Side-chain changes in a minibinder against maleamate amidohydrolase

The binder covers a largely helical surface of maleamate amidohydrolase from Actinomycetota, where nonpolar helix and strand residues lie among glutamates and arginines. The starting minibinder has 73 residues and meets this surface with three helices and their connecting loops.

Target sequence: MSVTAAQLYRERRIGERQSGIRRPALVVVDFTYGFTDRDSALGCDAGEAVRETARLLDLARGLGLPRVFTRIQYAAADERVAAPFLEKMPALAQCRAGSRWAEIDERLAPRPDEPVLAKLFASGFFGTNLAAFLAGSGCDGVVVTGATTSGCVRATVVDALQHGYRAVVPGDAVADRAAEPHAAALFDIQAKYGQVVTAAEAGQLLRASERKAGE

Starting binder sequence: GSIARKYRKLQRAFIRAMRRAFYGDDEDDDEAIAIEAAYDADYDDDDDDVDYSGLNFEEASAELIEFMREQQR

Here is the predicted structure of the unmutated complex.
């Protein structure tokens, strides 16, 4: 992205600051081995993004904030349902139920009380109970981490906005396979769908919400 | 390692530069950098002294993209 594009958007007031999130939930998108293992056909160089996500998870756990994971997972009947997506990205078929590629990366160590929502498509909201989970938690915004920045992360952020949530993306806690889509997706998120921050700033946001967690 | 530290610094520089580009001259990187430093207290990394602060968005994007391409080999 060039400075010229962002300057044009600023002059037209596209990408303005949003109101602060009072009660965030942490949404971890598709950090399964299928996306985090470099040997996977879908793999990203995700080590740093997973590390930053693990730190945010530990913080959210200590603060009692809502946490939810998504994963792409196909049972036998699901492949027919998801055929257009699988035609677009055939390697997704490796994310079969029970396979390593559909397992959450162990560095994140999901707790028994942290839902892991299986999905067949890009957005964490589409065809899942994510919206119901967030509504039941009383959150007004989400911190979104995961893979890929240009794919499931972006789609989840767009849907979070469309469900009335403010979305914050720690740009160093998301991963993609290629640099240009990663940078462009962060630009588009910042311009239109949410706010891009560092993981450190996301951590500060989580800490600030603790005064409100007892509502 | 040093590769992970460089990536972390480049990503943060990219994020800060993008934010300055969207929000304008009154965006203050000093606060963001202080938050990052406090957050990093546990890393115990040697500072490689390459300073990516102050890059504009085009420069920060180019540095991040070049670094990521090099890691793809």
């Amino acid at each position: 992205m060039s400075v010229t594009a962002a300057q044009l958007y600023r002059e037209r007031r596209i990408g303005e600051r949003q109101s602060g999130i009072r009660r965030p939930a942490l949404v971890v998108v598709d950090f399964t081995y299928g996306f985090t293992d470099r040997d996977s056909a879908l793999g990203c160089d995700a080590g740093e993004a997973v590390r930053e996500t693990a730190r945010l998870l530990d913080l959210a756990r200590g603060l009692g904030l809502p946490r939810v994971f998504t994963r792409i997972q196909y049972a036998a009947a699901d492949e027919r349902v998801a055929a257009p997506f699988l035609e677009k990205m055939p390697a997704l078929a490796q994310c079969r139920a029970g396979s390593r590629w559909a397992e959450i990366d162990e560095r994140l160590a999901p707790r028994p009380d942290e839902p892991v929502l299986a999905k067949l498509f890009a957005s964490g909201f589409f065809g899942t109970n994510l919206a119901a989970f967030l509504a039941g938690s009383g959150c007004d915004g989400v911190v979104v981490t995961g893979a890929t920045t240009s794919g499931c992360v972006r789609a989840t952020v767009v849907d979070a906005l469309q469900h009335g949530y403010r979305a914050v993306v720690p740009g160093d806690a998301v991963a993609d396979r290629a640099a240009e889509p990663h940078a462009a997706a962060l630009f588009d998120i910042q311009a239109k769908y949410g706010q891009v921050v560092t993981a450190a700033e996301a951590g500060q946001l989580l800490r600030a919400s603790e005064r409100k967690a007892g509502e | 390692g040093s590769i992970a530290r460089k990536y972390r610094k480049l990503q943060r520089a990219f994020i800060r530069a993008m934010r300055r580009a969207f929000y304008g001259d009154d965006e203050d990187d000093d606060e963001a950098i202080a938050i990052e430093a406090a957050y990093d207290a546990d890393y115990d990394d040697d500072d490689d002294d390459v300073d990516y602060s102050g890059l504009n968005f085009e420069e920060a994007s180019a540095e991040l993209i070049e670094f990521m391409r090099e890691q793809q080999r």

All structures and changes in binding described here are predicted, not measured. Each design modifies the running best, initially the starting binder. Changed residues belong to the binder, and their contact partners to the target.

Design 1. E27D shortens a loop residue salt-bridged to target R17, and Q71R replaces a helix 3 residue that grazes R38 and D45. Together they have a neutral predicted influence on binding and are not kept. D27 loses the bridge, while R71 forms one with D45 and hydrogen-bonds to the backbone of the like-charged R38. Gain and loss may cancel.

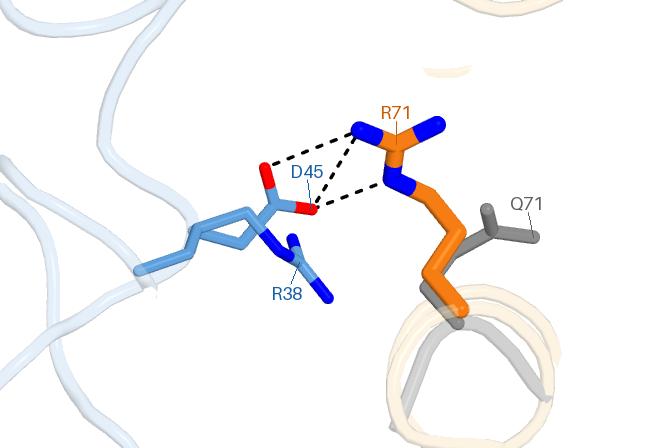
Q71R near target R38 and D45, with the old side chain gray, the new one orange and target residues blue, as in all close-ups. Dashes in these pictures mark polar contacts in a single prediction; some don't hold up in repeat predictions, and the text doesn't count them.

Design 2. I15M alters a helix 1 residue resting on target G171, D172 and V196 through T198. L64H alters a helix 3 residue with no lasting contact. The probable result is a large impairment, and both are dropped. M15 loses V197, and H64 meets H182. Branched isoleucine may fit the strand better than flexible methionine, although the histidine could also be responsible.

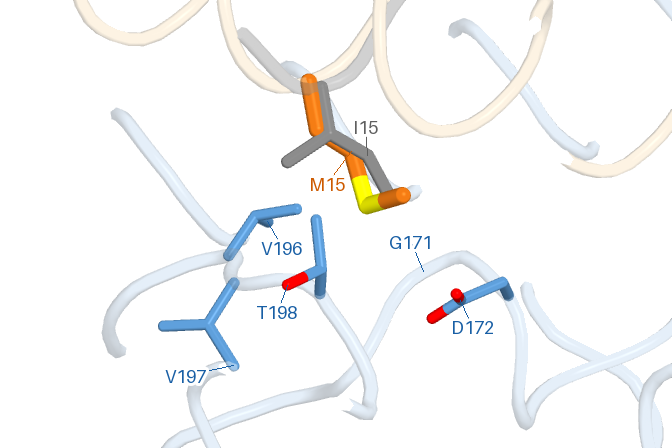
I15M beside target G171, D172 and V196 through T198.

Design 3. M18N changes a helix 1 residue nestled against target L186, F187, Q190 and V196. Y23W replaces a ring that touches R17 and hydrogen-bonds to Q190, and E36K reverses a charge at the fringe of T198 and A200. Against the running best, the set is predicted to make a poorer binder and is discarded. N18 retains only a hydrogen bond to the L186 backbone, W23 trades Q190 for the G15 backbone and Q195, and K36 makes no lasting contact. Uncovering the nonpolar patch is a plausible cost.

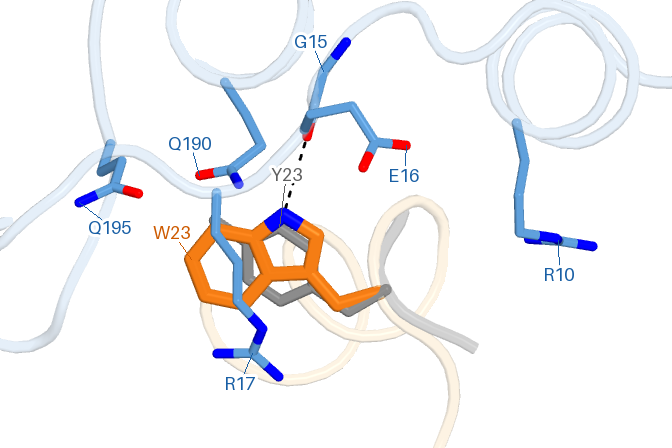
Y23W among target G15, R17, Q190 and Q195.

Design 4. G24M adds a side chain to a loop position skimming target R10, and R69Q neutralizes the helix 3 partner of E180. In this variant the modelled hold on the target is weaker, so neither is kept. M24 lies against R10, and Q69 keeps a hydrogen bond to E180. Losing the charge pair or the flexibility of glycine may outweigh the added contact.

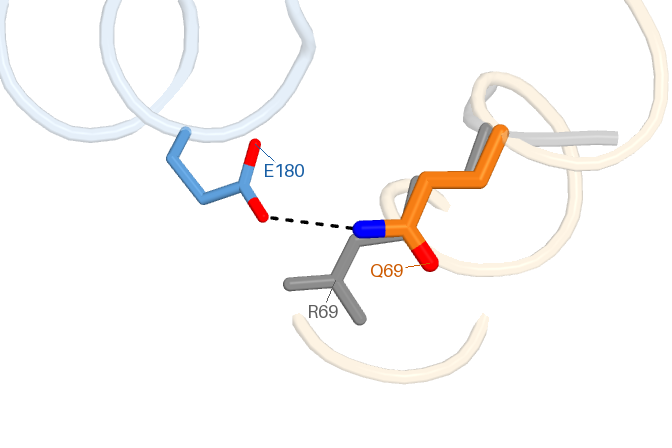
R69Q opposite target E180.

Design 5. A32S alters a helix 2 residue just within reach of target E201. Y39W enlarges a ring that lies on R55, A199 and A200 and hydrogen-bonds to E52. Y43F removes a loop hydroxyl bonded to E52, on a ring touching R51. If these are applied, binding is expected to stay flat, and the running best stands. S32 bonds to E201, and W39 extends to L56, L59 and G203. F43 shifts to R55 and loses its E52 bond, possibly offsetting those gains.

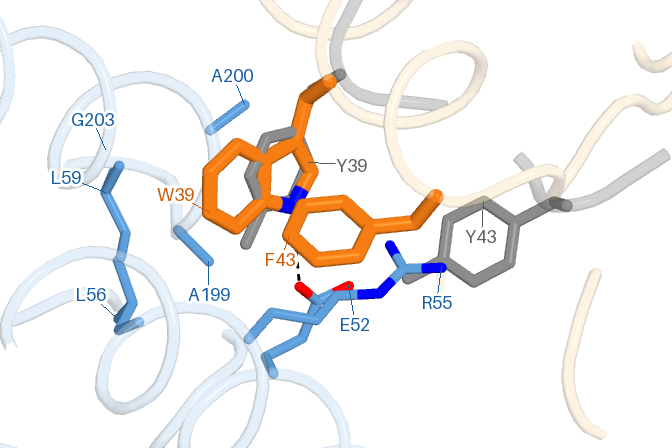
Y39W and Y43F near target E52, R55, L56, A199 and A200.

Design 6. In helix 3, F57N replaces a ring touching target M1 and F187, and Q72I removes a hydrogen bond to the R177 backbone. The pair is predicted to disfavor binding and is dropped. N57 only brushes A6 and F187, and I72 finds no stable partner. Each side chain appears mismatched, one polar at a nonpolar site and the other unable to hydrogen-bond.

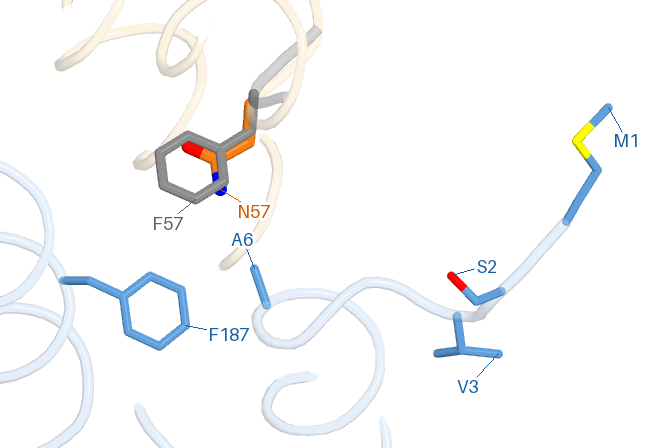
F57N near target M1, A6 and F187.

Design 7. G24W alters the loop glycine near target R10, and E58I replaces a helix 3 residue marginally touching M1 and V3. The effect is a probable impairment, and neither is retained. W24 rests on R10 and I58 on S2 and V3, so the contacts do not explain the decline. As in design 4, the loop may prefer glycine.

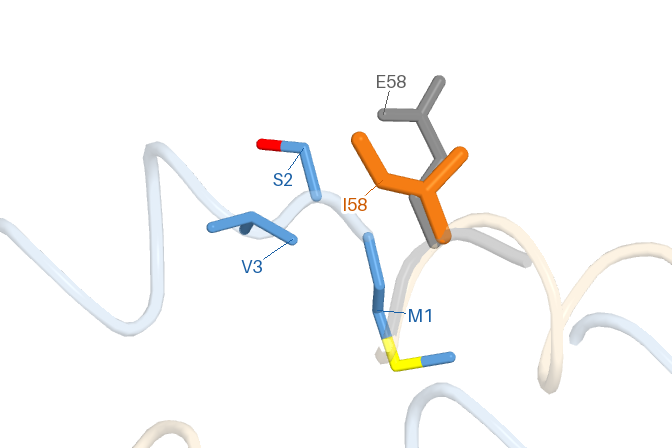
E58I beside target M1, S2 and V3.

Design 8. E36D shortens the helix 2 acid that grazes target T198 and A200, and Y39W again replaces the tyrosine on E52, R55, A199 and A200. The changes are predicted to make a better binder, which becomes the running best. D36 hydrogen-bonds to T198. W39 preserves the bonds to E52 and the R55 backbone while adding L56 and G203, and binder R12 gains a salt bridge to E52. Broader nonpolar coverage and a well-placed short acid may both contribute.

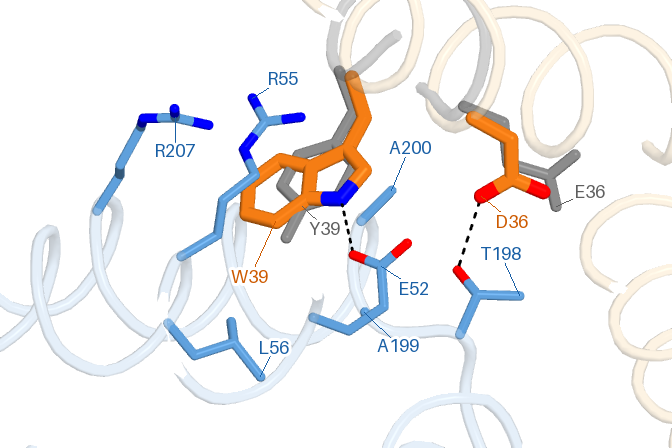
Y39W and E36D against target E52, R55, L56 and T198 through A200.

Design 9. M18L alters the residue on the target L186 and F187 patch. Y23H replaces the tyrosine touching R17 and bonded to Q190 and Q195, and E58W replaces an acid against T4. The computed hold is much weaker, and all are discarded. L18 and W58 keep the same partners, whereas H23 loses both glutamine bonds and binds the G15 backbone. Binder I65 and M68 also lose A183 and H182, respectively. The missing tyrosine hydroxyl is a likely factor, though it is not tested alone.

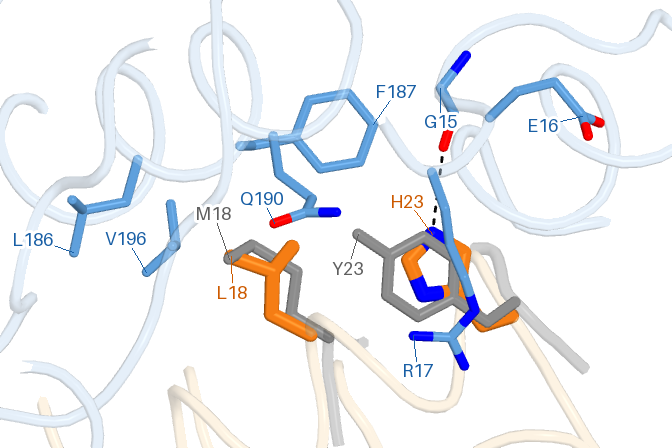
Y23H and M18L near target G15, R17, L186, F187 and Q190.

Design 10. R8D reverses a helix 1 charge paired with target E48 but close to R51. I35Y enlarges a helix 2 residue lying on A200, E201 and Q204. With these applied, predicted binding goes down, so the running best stands. Y35 keeps the same neighbors, while D8 forfeits the bridge and sits near E52, which also loses its bridge to binder R12. Repulsion between the acids is a likely cause.

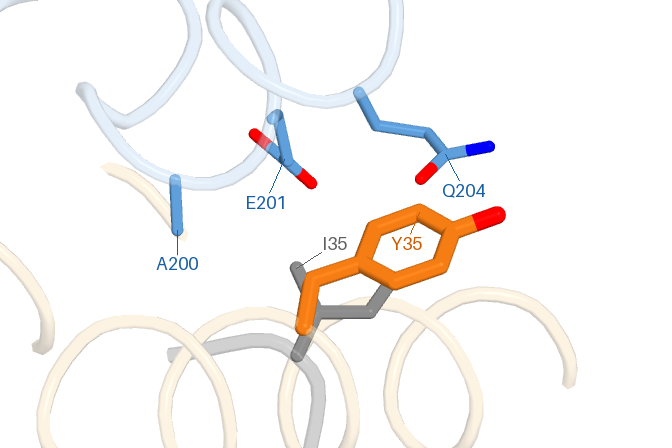
I35Y against target A200, E201 and Q204.

Design 11. Q11M replaces a helix 1 residue that touches target D172 and hydrogen-bonds to H182 and the G171 backbone. F22L shrinks a ring contacting Y9, G15, F187, Q190 and A191, and D25P alters a loop residue grazing R10. The set is predicted to favor binding and becomes the running best. M11 spans G171, D172, H182 and L186, and binder Y7 now bonds to H182. L22 gains A6 while releasing G15 and A191, and P25 still only grazes R10. Better nonpolar fit and a stiffer loop could each help.

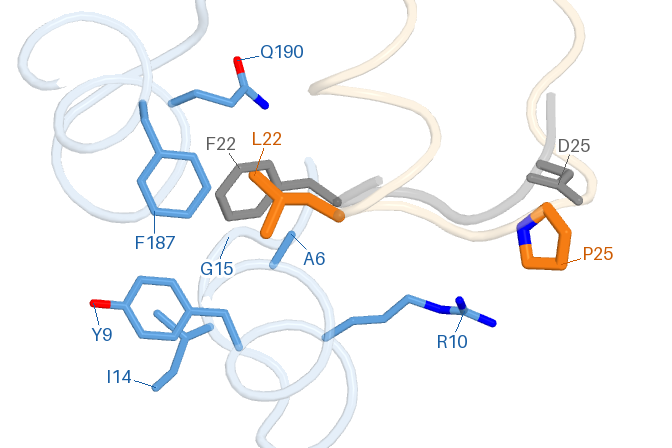
F22L and D25P near target A6, Y9, R10, F187 and Q190.

Design 12. L22F and P25D restore the original residues at the target Y9 and F187 site and beside R10, while A32V enlarges the alanine near E201. The result is a probable impairment and is not kept. F22 resumes its earlier contacts, D25 stays peripheral, V32 meets E201, and binder Y7 loses its H182 bond. This suggests that L22 or P25 is useful, although A32V clouds the comparison.

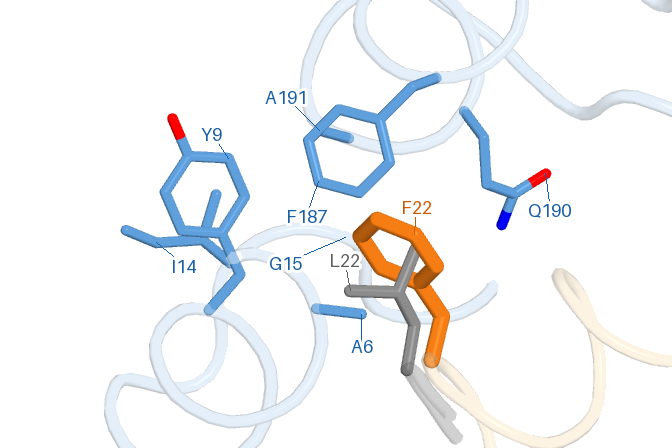
L22F among target A6, Y9, G15, F187 and A191.

Design 13. Y43A removes the loop ring that lies on target R51 and E52 and bonds to the latter. M68L alters a helix 3 residue touching A179 and H182. A poorer binder is predicted, and both are dropped. A43 makes no lasting contact and L68 reaches only A179, so the shorter side chains probably leave useful surface uncovered.

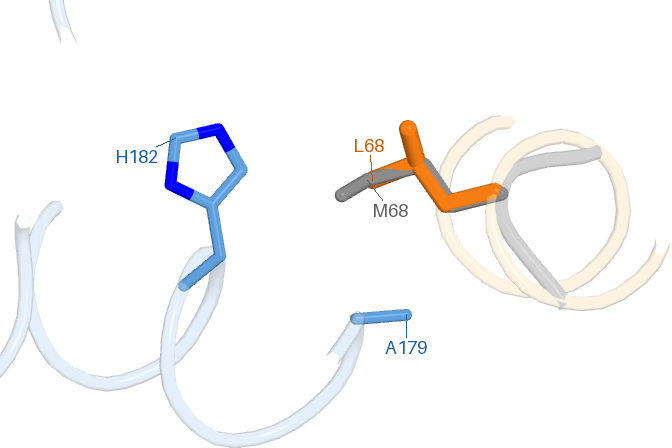
M68L beside target A179 and H182.

Design 14. I15Y enlarges the residue on target V196 through T198, Y43S removes the ring on R51 and E52, and F57Y adds a hydroxyl to the ring on F187. The modelled hold is much weaker, and none is kept. Y15 bonds to the G171 and D172 backbone but loses V197, while binder M11 loses G171, D172 and L186. S43 falls out of contact, and Y57 stays on F187. Crowding by Y15 may compound the loss of Y43.

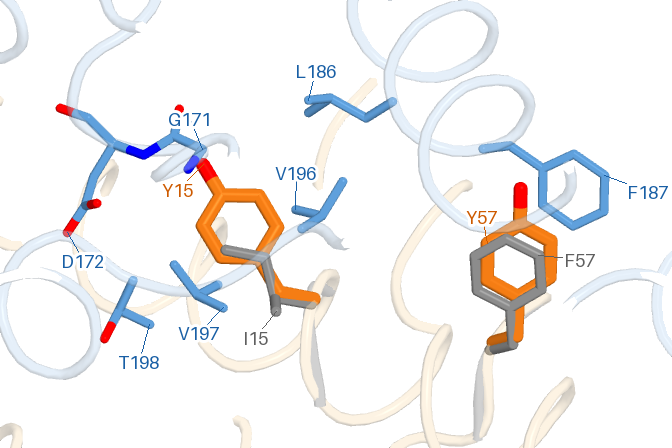
I15Y and F57Y near target G171, D172, F187 and V196 through T198.

Design 15. D45E lengthens a loop acid at the edge of target R51, and E58L replaces one grazing T4. Binding is expected to stay flat, and the running best stands. E45 forms a salt bridge with R51, L58 only skims V3, and binder Y43 no longer rests against E52. A bridge at the rim may gain little in competition with water.

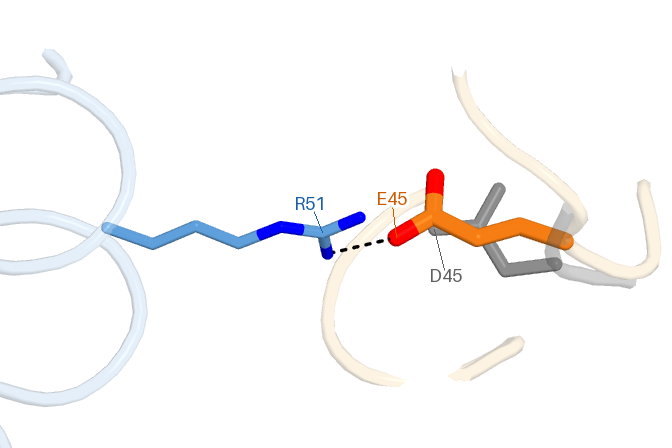
D45E opposite target R51.

The best overall is design 11, which carries Q11M, F22L, D25P, E36D and Y39W. It is predicted to bind far better than the starting binder, with a confidently modelled interface.

Final binder sequence: GSIARKYRKLMRAFIRAMRRALYGPDEDDDEAIAIDAAWDADYDDDDDDVDYSGLNFEEASAELIEFMREQQR

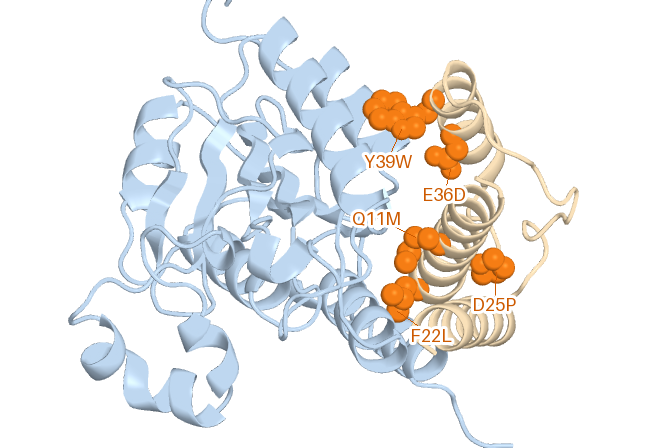
The final complex, with the target pale blue, the binder pale orange and side chains that differ from the start as orange spheres.

Because the changes come in groups, preferences at single positions are inferences. The predictions favor a nonpolar helix 1 face, with binder M11, F14, I15, M18 and L22 covering the target around L186, F187 and V196 through T198. In helix 2 they favor a broad ring at W39, against target R55, L56 and A200, together with a short acid at D36 for T198. Binder F57 and M68 appear to suit the nonpolar contacts of helix 3, and P25 the first loop.

Around this core, the predictions favor binder tyrosines 23 and 43 bonded to target Q190 and E52, arginines 8 and 69 paired with E48 and E180, and Q72 bonded to the R177 backbone. They argue against replacing binder I15, adding bulk at G24, putting small polar residues at 18 or 57, removing the ring at 43, or placing an acid at 8.